The target is a transglycosylase SLT domain-containing protein from Rhodobacterales.

Target sequence: MQEEKPGWFAAMRKTEEKWGVPVAVQLATIARESSFRADARPTKRVGSSIFARDVPLSSAYGYAQAIDGTWEGYISDTGRRGADREDFSDASDFIGWYMNSNARVNGVPVTDAYNQYLAFHEGKAGFARGSYRKKTWLPGVARDVQNWAGIYHRQLMTCSSY

Starting nanobody, numbered sequentially along the chain: QVQLVESGGGPVEAGGSLRLSCAASGRSFMIASVAWFRQAPGKEREFLSVLRLIDGSTSIADSVKGRFTMSRDPAKITVYLQMNGLKPEDTAVYYCAATANMFGSPLDREDEYDDWGQGTQVTVSS

Here is the predicted structure of the unmutated complex.
Amino acid sequence: MQEEKPGWFAAMRKTEEKWGVPVAVQLATIARESSFRADARPTKRVGSSIFARDVPLSSAYGYAQAIDGTWEGYISDTGRRGADREDFSDASDFIGWYMNSNARVNGVPVTDAYNQYLAFHEGKAGFARGSYRKKTWLPGVARDVQNWAGIYHRQLMTCSSY
Amino acid sequence: QVQLVESGGGPVEAGGSLRLSCAASGRSFMIASVAWFRQAPGKEREFLSVLRLIDGSTSIADSVKGRFTMSRDPAKITVYLQMNGLKPEDTAVYYCAATANMFGSPLDREDEYDDWGQGTQVTVSS
Repeated sequence: MQEEKPGWFAAMRKTEEKWGVPVAVQLATIARESSFRADARPTKRVGSSIFARDVPLSSAYGYAQAIDGTWEGYISDTGRRGADREDFSDASDFIGWYMNSNARVNGVPVTDAYNQYLAFHEGKAGFARGSYRKKTWLPGVARDVQNWAGIYHRQLMTCSSY
Repeated sequence: QVQLVESGGGPVEAGGSLRLSCAASGRSFMIASVAWFRQAPGKEREFLSVLRLIDGSTSIADSVKGRFTMSRDPAKITVYLQMNGLKPEDTAVYYCAATANMFGSPLDREDEYDDWGQGTQVTVSS
């Protein structure tokens, strides 16, 4: 695991030390949000035939799929004005900041991948109102994120180079 | 970024059995599912089976159901295709493929897979 991308795991360990969010939770969140792609952006195809083109569905971008407003809040809170959604270390730090903030605001432990993902997707205020209950597909996705976090946790516990 | 290496192919007599292996390396933490495909000479690539790593569940193509089974080694990122009752029409190059798609799309289409092995030849003689 670590031998594939040592810089990524060093960044995620730093995030865990700083914000308390386990490496396994960060991995599962990034896997869900971007499939580990630096330039991920949700699009839909508009137009017809040879004139069709892809347009963004939202401002979500990068490894963590942060939207503009939330990313701007992260920069304002942390002072990290040069942070880049395409940079893995910055995306990792953003996830740590966000989930740590959700732990303070909503009482969700940073180790609770299921509820942390619900809040990550719906926003901290939306999570508090239970907005995920109206999206019957979303709790299923959050359960998958939790299961992947468990798989990654077990892999990390057996890896001596971690 | 994921590398897949098939092994276990070779010649076999009709009615015999083979066990193919697919070993993953590189960024193997990115693998969500592993599938087996095959391509006979002059034919299009055919889906055989897929294993989802999240729960170990498998799906098997009707054409080989009852003869082929897929499994994994939980200690390694290695998946297997057990092929029993082999027939001359099973002669093909067998490929494993991996996807990072962690959520429920159809996984029997080759365009769902980004990483492919080099293939291993299976030749079934009568």

All structures and binding effects described here come from computational prediction, and none has been measured in a laboratory.

## Design 1: M30L and A32S

Making M30L and A32S in the nanobody's CDR1 gives a predicted loss against the starting sequence, our first incumbent. One replacement puts a branched side chain in place of flexible methionine, and the other adds a hydroxyl. Neither sequence docks convincingly, so contacts cannot explain the difference.

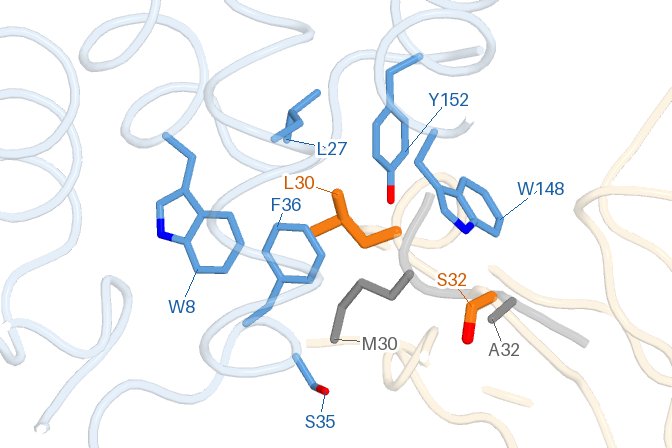
M30L and A32S near target W8, F36 and W148, with old side chains in gray, new ones in orange and target residues in blue. Here and below, any dashes link polar atoms that lie close in one sampled model; some don't hold up in repeat predictions, and the text doesn't count them.

## Design 2: R27G and A32F

The CDR1 pair R27G and A32F is computed to be unfavorable. It removes a positive charge at one position and adds an aromatic ring at another, but the binding mode remains too uncertain to interpret.

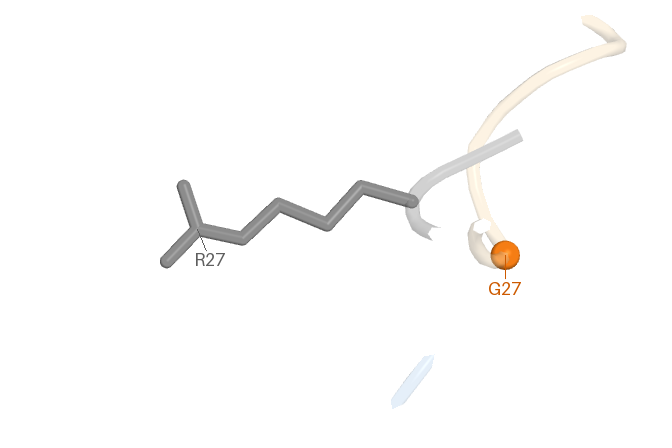
R27G with the old binder superposed on the new pose, and no target residue near enough to draw.

## Design 3: S28P and L53G

For S28P in CDR1 with L53G in CDR2, the predicted effect is negative. Proline restricts a backbone and glycine loosens it, though without a dependable complex we cannot tell whether either matters here.

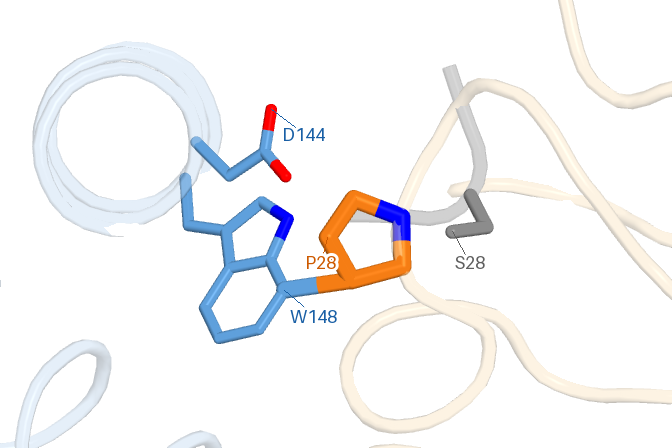
S28P with the old binder superposed on the new pose, alongside target D144 and W148.

## Design 4: F29W and M30F

Enlarging neighboring CDR1 residues through F29W and M30F is predicted to diminish binding. The extra aromatic surface yields no reliable docking arrangement, and the starting sequence remains the incumbent.

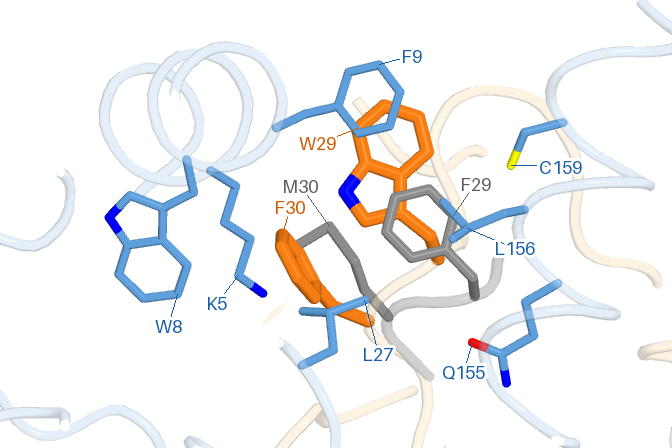
F29W and M30F near target W8, F9 and L27, with the old binder superposed on the new pose.

## Design 5: A100M and M102F

The CDR3 replacements A100M and M102F bring a large predicted gain. A well-defined complex now emerges. Binder F102 rests against target A31, S35, F36 and W148, while M100 makes a backbone hydrogen bond to target S35.

A rigid, nonpolar ring plausibly suits this partly aromatic patch better than flexible methionine, although the two replacements arrive together and cannot be credited separately. Both are carried forward in the new incumbent.

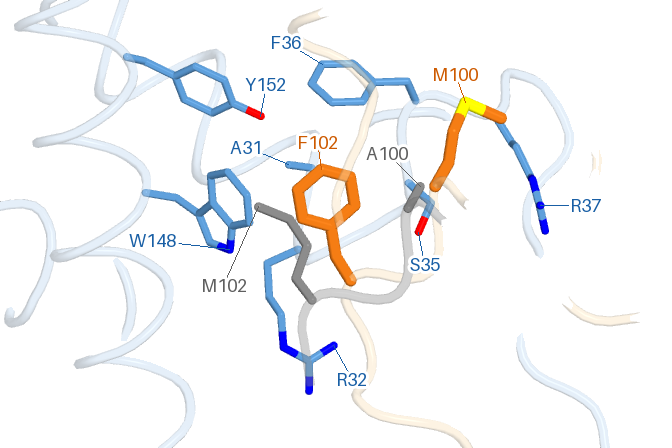
M102F and A100M beside target A31, S35, F36 and W148.

## Design 6: I54T, F102W and F103V

Combining I54T in CDR2 with F102W and F103V in CDR3 is computed to be strongly unfavorable. In the incumbent, binder I54 lies against D144, N147 and W148 on a target helix, and F103 leans on target R32. The variant has no trustworthy pose. Threonine and valine offer less nonpolar surface, and tryptophan may crowd the site that holds F102, so any of the three could be responsible.

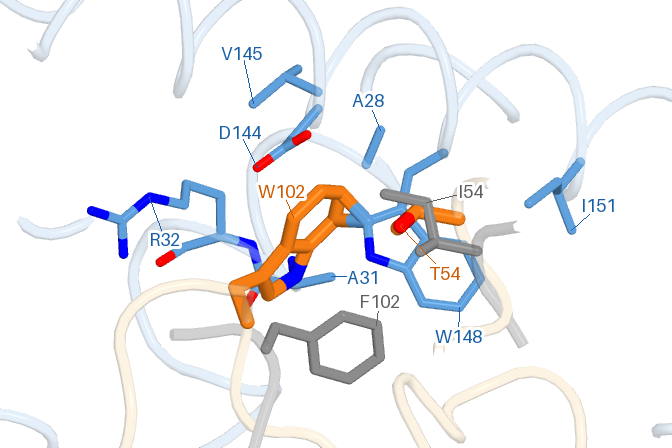
F102W and I54T with target A31, R32, D144 and W148.

## Design 7: M30L and G56D

With M30L in CDR1 and G56D in CDR2, predicted binding is essentially unchanged. Binder M30 touches target W8 and F36, whereas the shorter leucine keeps only F36. Position 56 makes no lasting contact as either residue.

Meanwhile, binder R27 trades target K5 for W8, escaping a neighbor of like charge. These small shifts may offset one another. The incumbent stays.

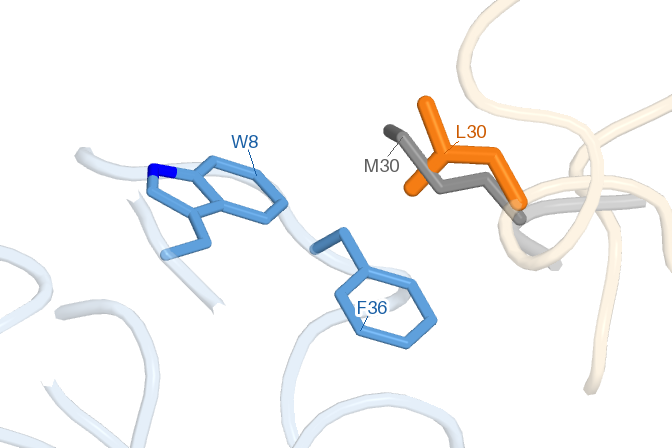
M30L next to target W8 and F36.

## Design 8: M30F and I54Y

A large predicted loss follows from M30F and I54Y. Rings replace the methionine that meets target W8 and F36 and the isoleucine that meets target D144, N147 and W148, and the docking becomes uncertain. One or both sites may lack room for a bulky, rigid side chain.

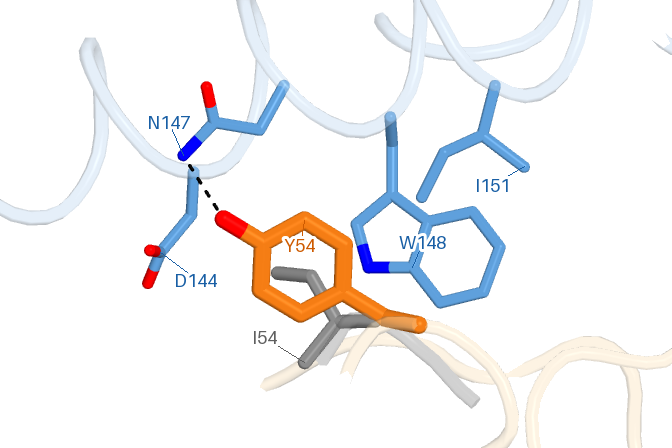
I54Y beside target D144, N147, W148 and I151.

## Design 9: M30L and I54F

Pairing M30L with I54F is predicted to diminish binding sharply. The complex is again poorly defined. Since M30L is tolerated in design 7, suspicion falls mainly on I54F. Phenylalanine is as nonpolar as isoleucine, which suggests that the surface around target W148 is selective about shape as well.

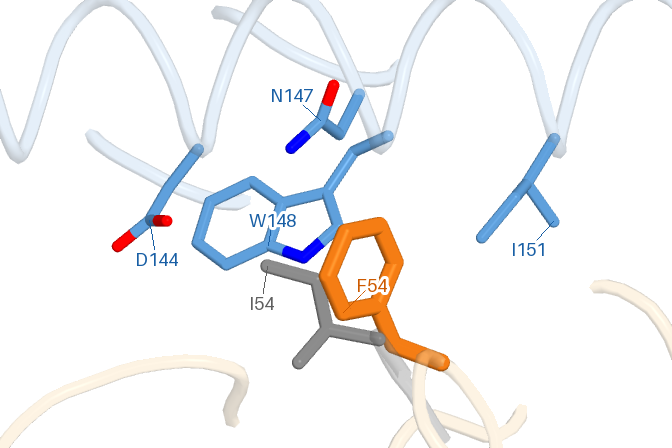
I54F alongside target D144, N147, W148 and I151.

## Design 10: L53T and F103L

The predicted effect of L53T with F103L is strongly negative. In the incumbent, binder L53 contacts target W148 and F103 contacts target R32, but the variant cannot be placed reliably. An aromatic face can pair well with arginine's flat, charged group, an option leucine lacks. The smaller, more polar threonine at position 53 could equally be the cause.

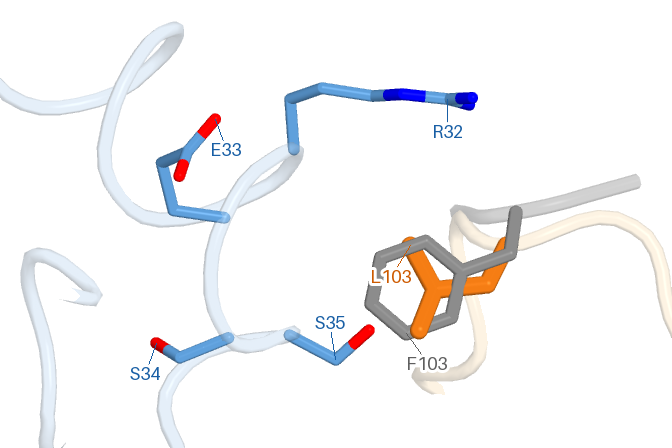
F103L near target R32, E33, S34 and S35.

## Design 11: L53W and F102L

L53W and F102L together are computed to be highly unfavorable. Both original residues touch target W148, and no dependable pose survives their exchange. Moving the aromatic bulk from CDR3 to CDR2 may overfill one side of that tryptophan while leaving the patch by target A31, S35 and F36 underfilled.

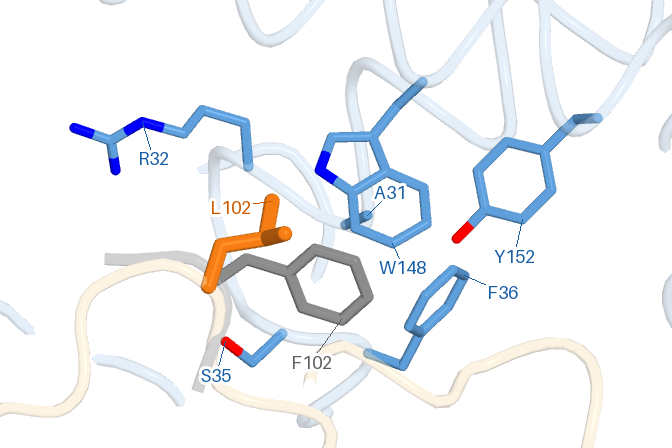
F102L, superposed on the incumbent's pose, with target A31, S35, F36 and W148.

## Design 12: F29L, N101D and F102H

The trio F29L, N101D and F102H produces a large predicted loss. In the incumbent, binder F29 nestles among target M1, W8, F9, L27, F36 and Y152, with a backbone hydrogen bond to Y152. Binder N101 only grazes target S35.

The variant shrinks one phenylalanine, makes another more polar and adds a negative charge beside the latter. Its binding mode is unresolved, perhaps because two hydrophobic anchors are disturbed at once.

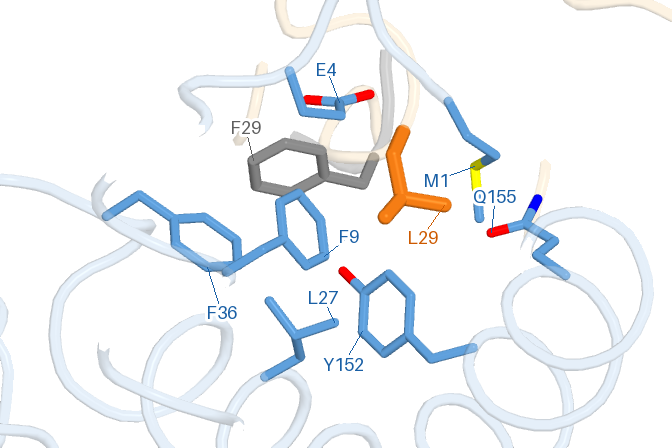
F29L among target M1, F9, L27, F36 and Y152.

## Design 13: R27I, V34L and G56D

Introducing R27I and V34L in CDR1 with G56D in CDR2 is predicted to boost binding. Binder R27 lies against target E4 and K5, bringing its positive charge close to the lysine's. Isoleucine keeps both contacts without that repulsion, while positions 34 and 56 have no steady contact before or after.

Charge relief is a reasonable inference but remains unproven, since design 7 also loses the repulsion with no net benefit and V34L could act indirectly. All three replacements enter the incumbent.

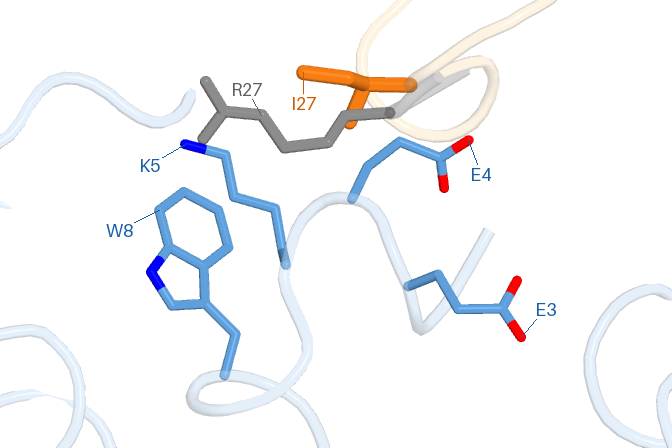
R27I near target E3, E4, K5 and W8.

## Design 14: F29T, L53Y and F103Y

F29T, L53Y and F103Y have a strongly negative predicted effect. The model no longer settles on a complex. Small, polar threonine is probably a poor filler for the hydrophobic pocket around binder F29. The tyrosines could also contribute, by adding bulk near target W148 or a hydroxyl where binder F103 meets target R32, E33 and S34.

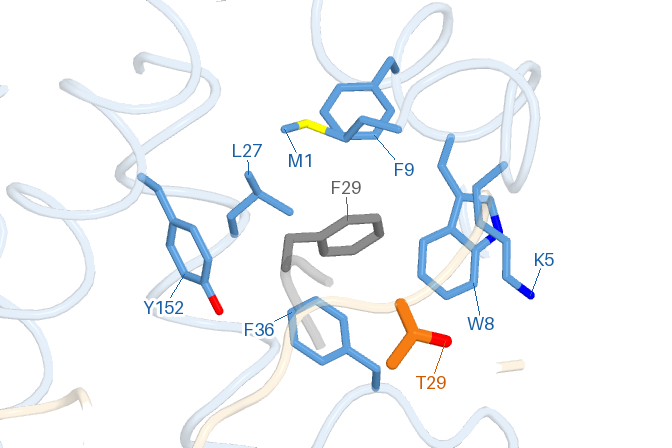
F29T, superposed on the incumbent's pose, amid target W8, F9, L27, F36 and Y152.

## Design 15: S28T and P106D

S28T in CDR1 and P106D in CDR3 yield a predicted gain. Neither position touches the target consistently before or after, so the contacts do not explain the result. An influence on loop shape or overall charge is possible. This design becomes the incumbent.

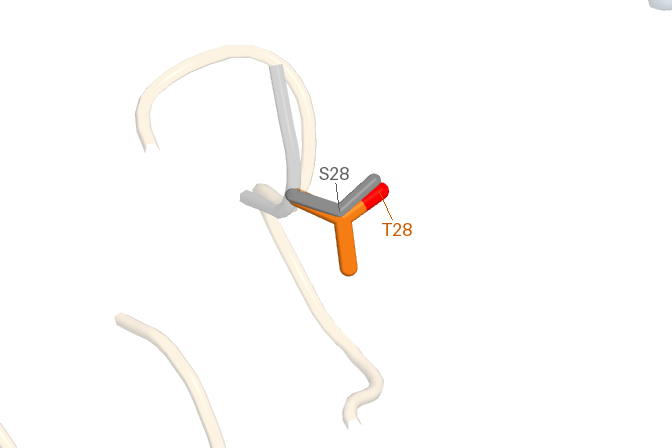
S28T, with no target residue close enough to be shown.

## Design 16: F29Y, L53I and F102W

The set F29Y, L53I and F102W is computed to be very unfavorable. These look like conservative replacements, yet the pose becomes unreliable. Binder L53 only brushes target W148 and I151 in this incumbent, so the more extensively engaged rings are likelier causes. Tyrosine may push a hydroxyl into the nonpolar pocket at position 29, and tryptophan may be too large at 102.

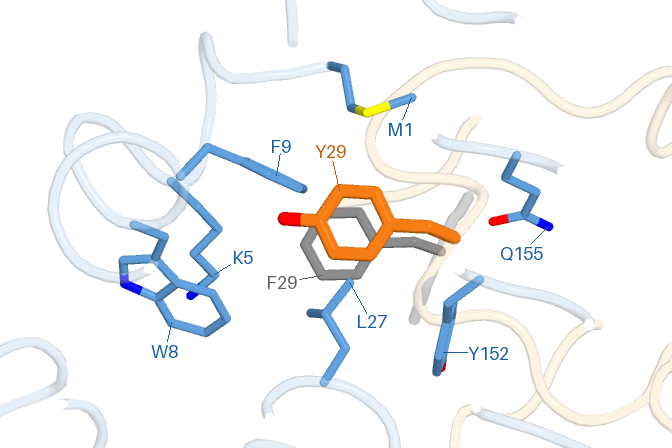
F29Y, superposed on the incumbent's pose, near target W8, F9, L27 and Y152.

## Design 17: F29L and M100R

Combining F29L with M100R gives a predicted loss. The complex stays well defined, which lets us see what changes. Binder L29 retains target F9 and F36 and the backbone hydrogen bond to Y152, but loses its packing against M1, W8, L27 and Y152. Binder R100 preserves the backbone hydrogen bond to target S35.

An underfilled pocket is the simplest reading, though arginine may carry its own cost. Because F29L is compatible with a pose here, N101D or F102H probably contributes to the steeper drop in design 12.

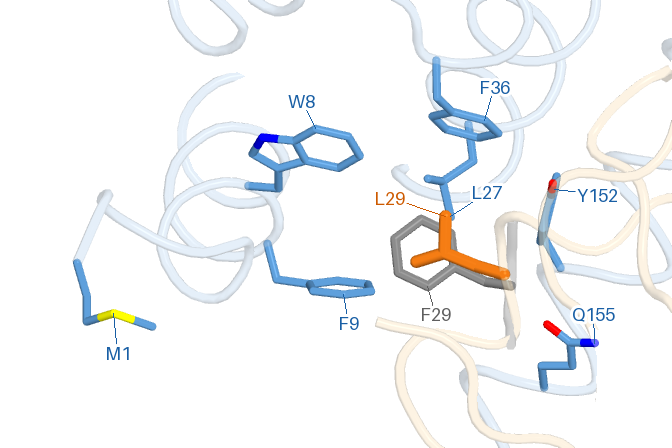
F29L with target M1, W8, F9, L27, F36 and Y152.

## Design 18: M30I, A32M and I54D

Together, M30I, A32M and I54D are predicted to diminish binding severely. No credible pose remains. Aspartate at binder position 54 would put a negative charge near target D144 and remove nonpolar contact with W148. Methionine may also crowd position 32, where alanine just skims target W148, and isoleucine may not reach target W8 as M30 does.

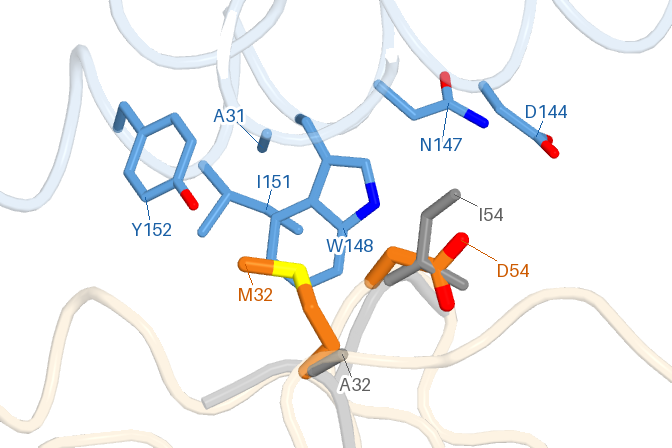
I54D and A32M, superposed on the incumbent's pose, near target D144, N147 and W148.

## The resulting nanobody

Design 15 is the best overall, with a confidently modelled interface and a large predicted gain over the start. It carries R27I, S28T, V34L, G56D, A100M, M102F and P106D.

Its sequence: QVQLVESGGGPVEAGGSLRLSCAASGITFMIASLAWFRQAPGKEREFLSVLRLIDDSTSIADSVKGRFTMSRDPAKITVYLQMNGLKPEDTAVYYCAATMNFFGSDLDREDEYDDWGQGTQVTVSS

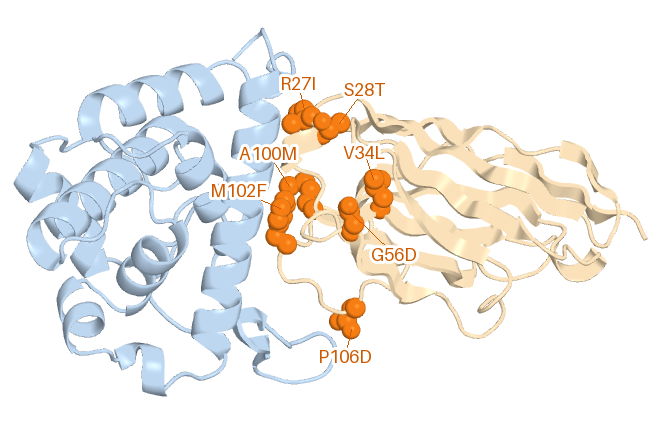
The whole final complex, with the target in pale blue, the binder in pale orange and side chains that differ from the start as orange spheres.

## What this target wants

The predictions favor a largely hydrophobic interface anchored by two binder phenylalanines. F29 fills the pocket of target M1, W8, F9, L27, F36 and Y152, and F102 covers target A31, S35, F36 and W148. Every design that replaces either ring fares worse, though always with other replacements present.

Around these anchors, the modelled interface favors compact, nonpolar isoleucine at binder position 54 against the helix bearing target W148, and phenylalanine at 103 against target R32. Position 30 accepts methionine or leucine near target F36, and an uncharged residue at 27 appears to suit target K5. Backbone hydrogen bonds from binder positions 29 and 100 to target Y152 and S35 complete the interface.

The predictions argue against shrinking, enlarging or adding polarity to the anchors, placing rings or polar groups at position 54, and changing L53 or F103. Because these replacements come in combinations, that advice is firmer for the interface as a whole than for any single position.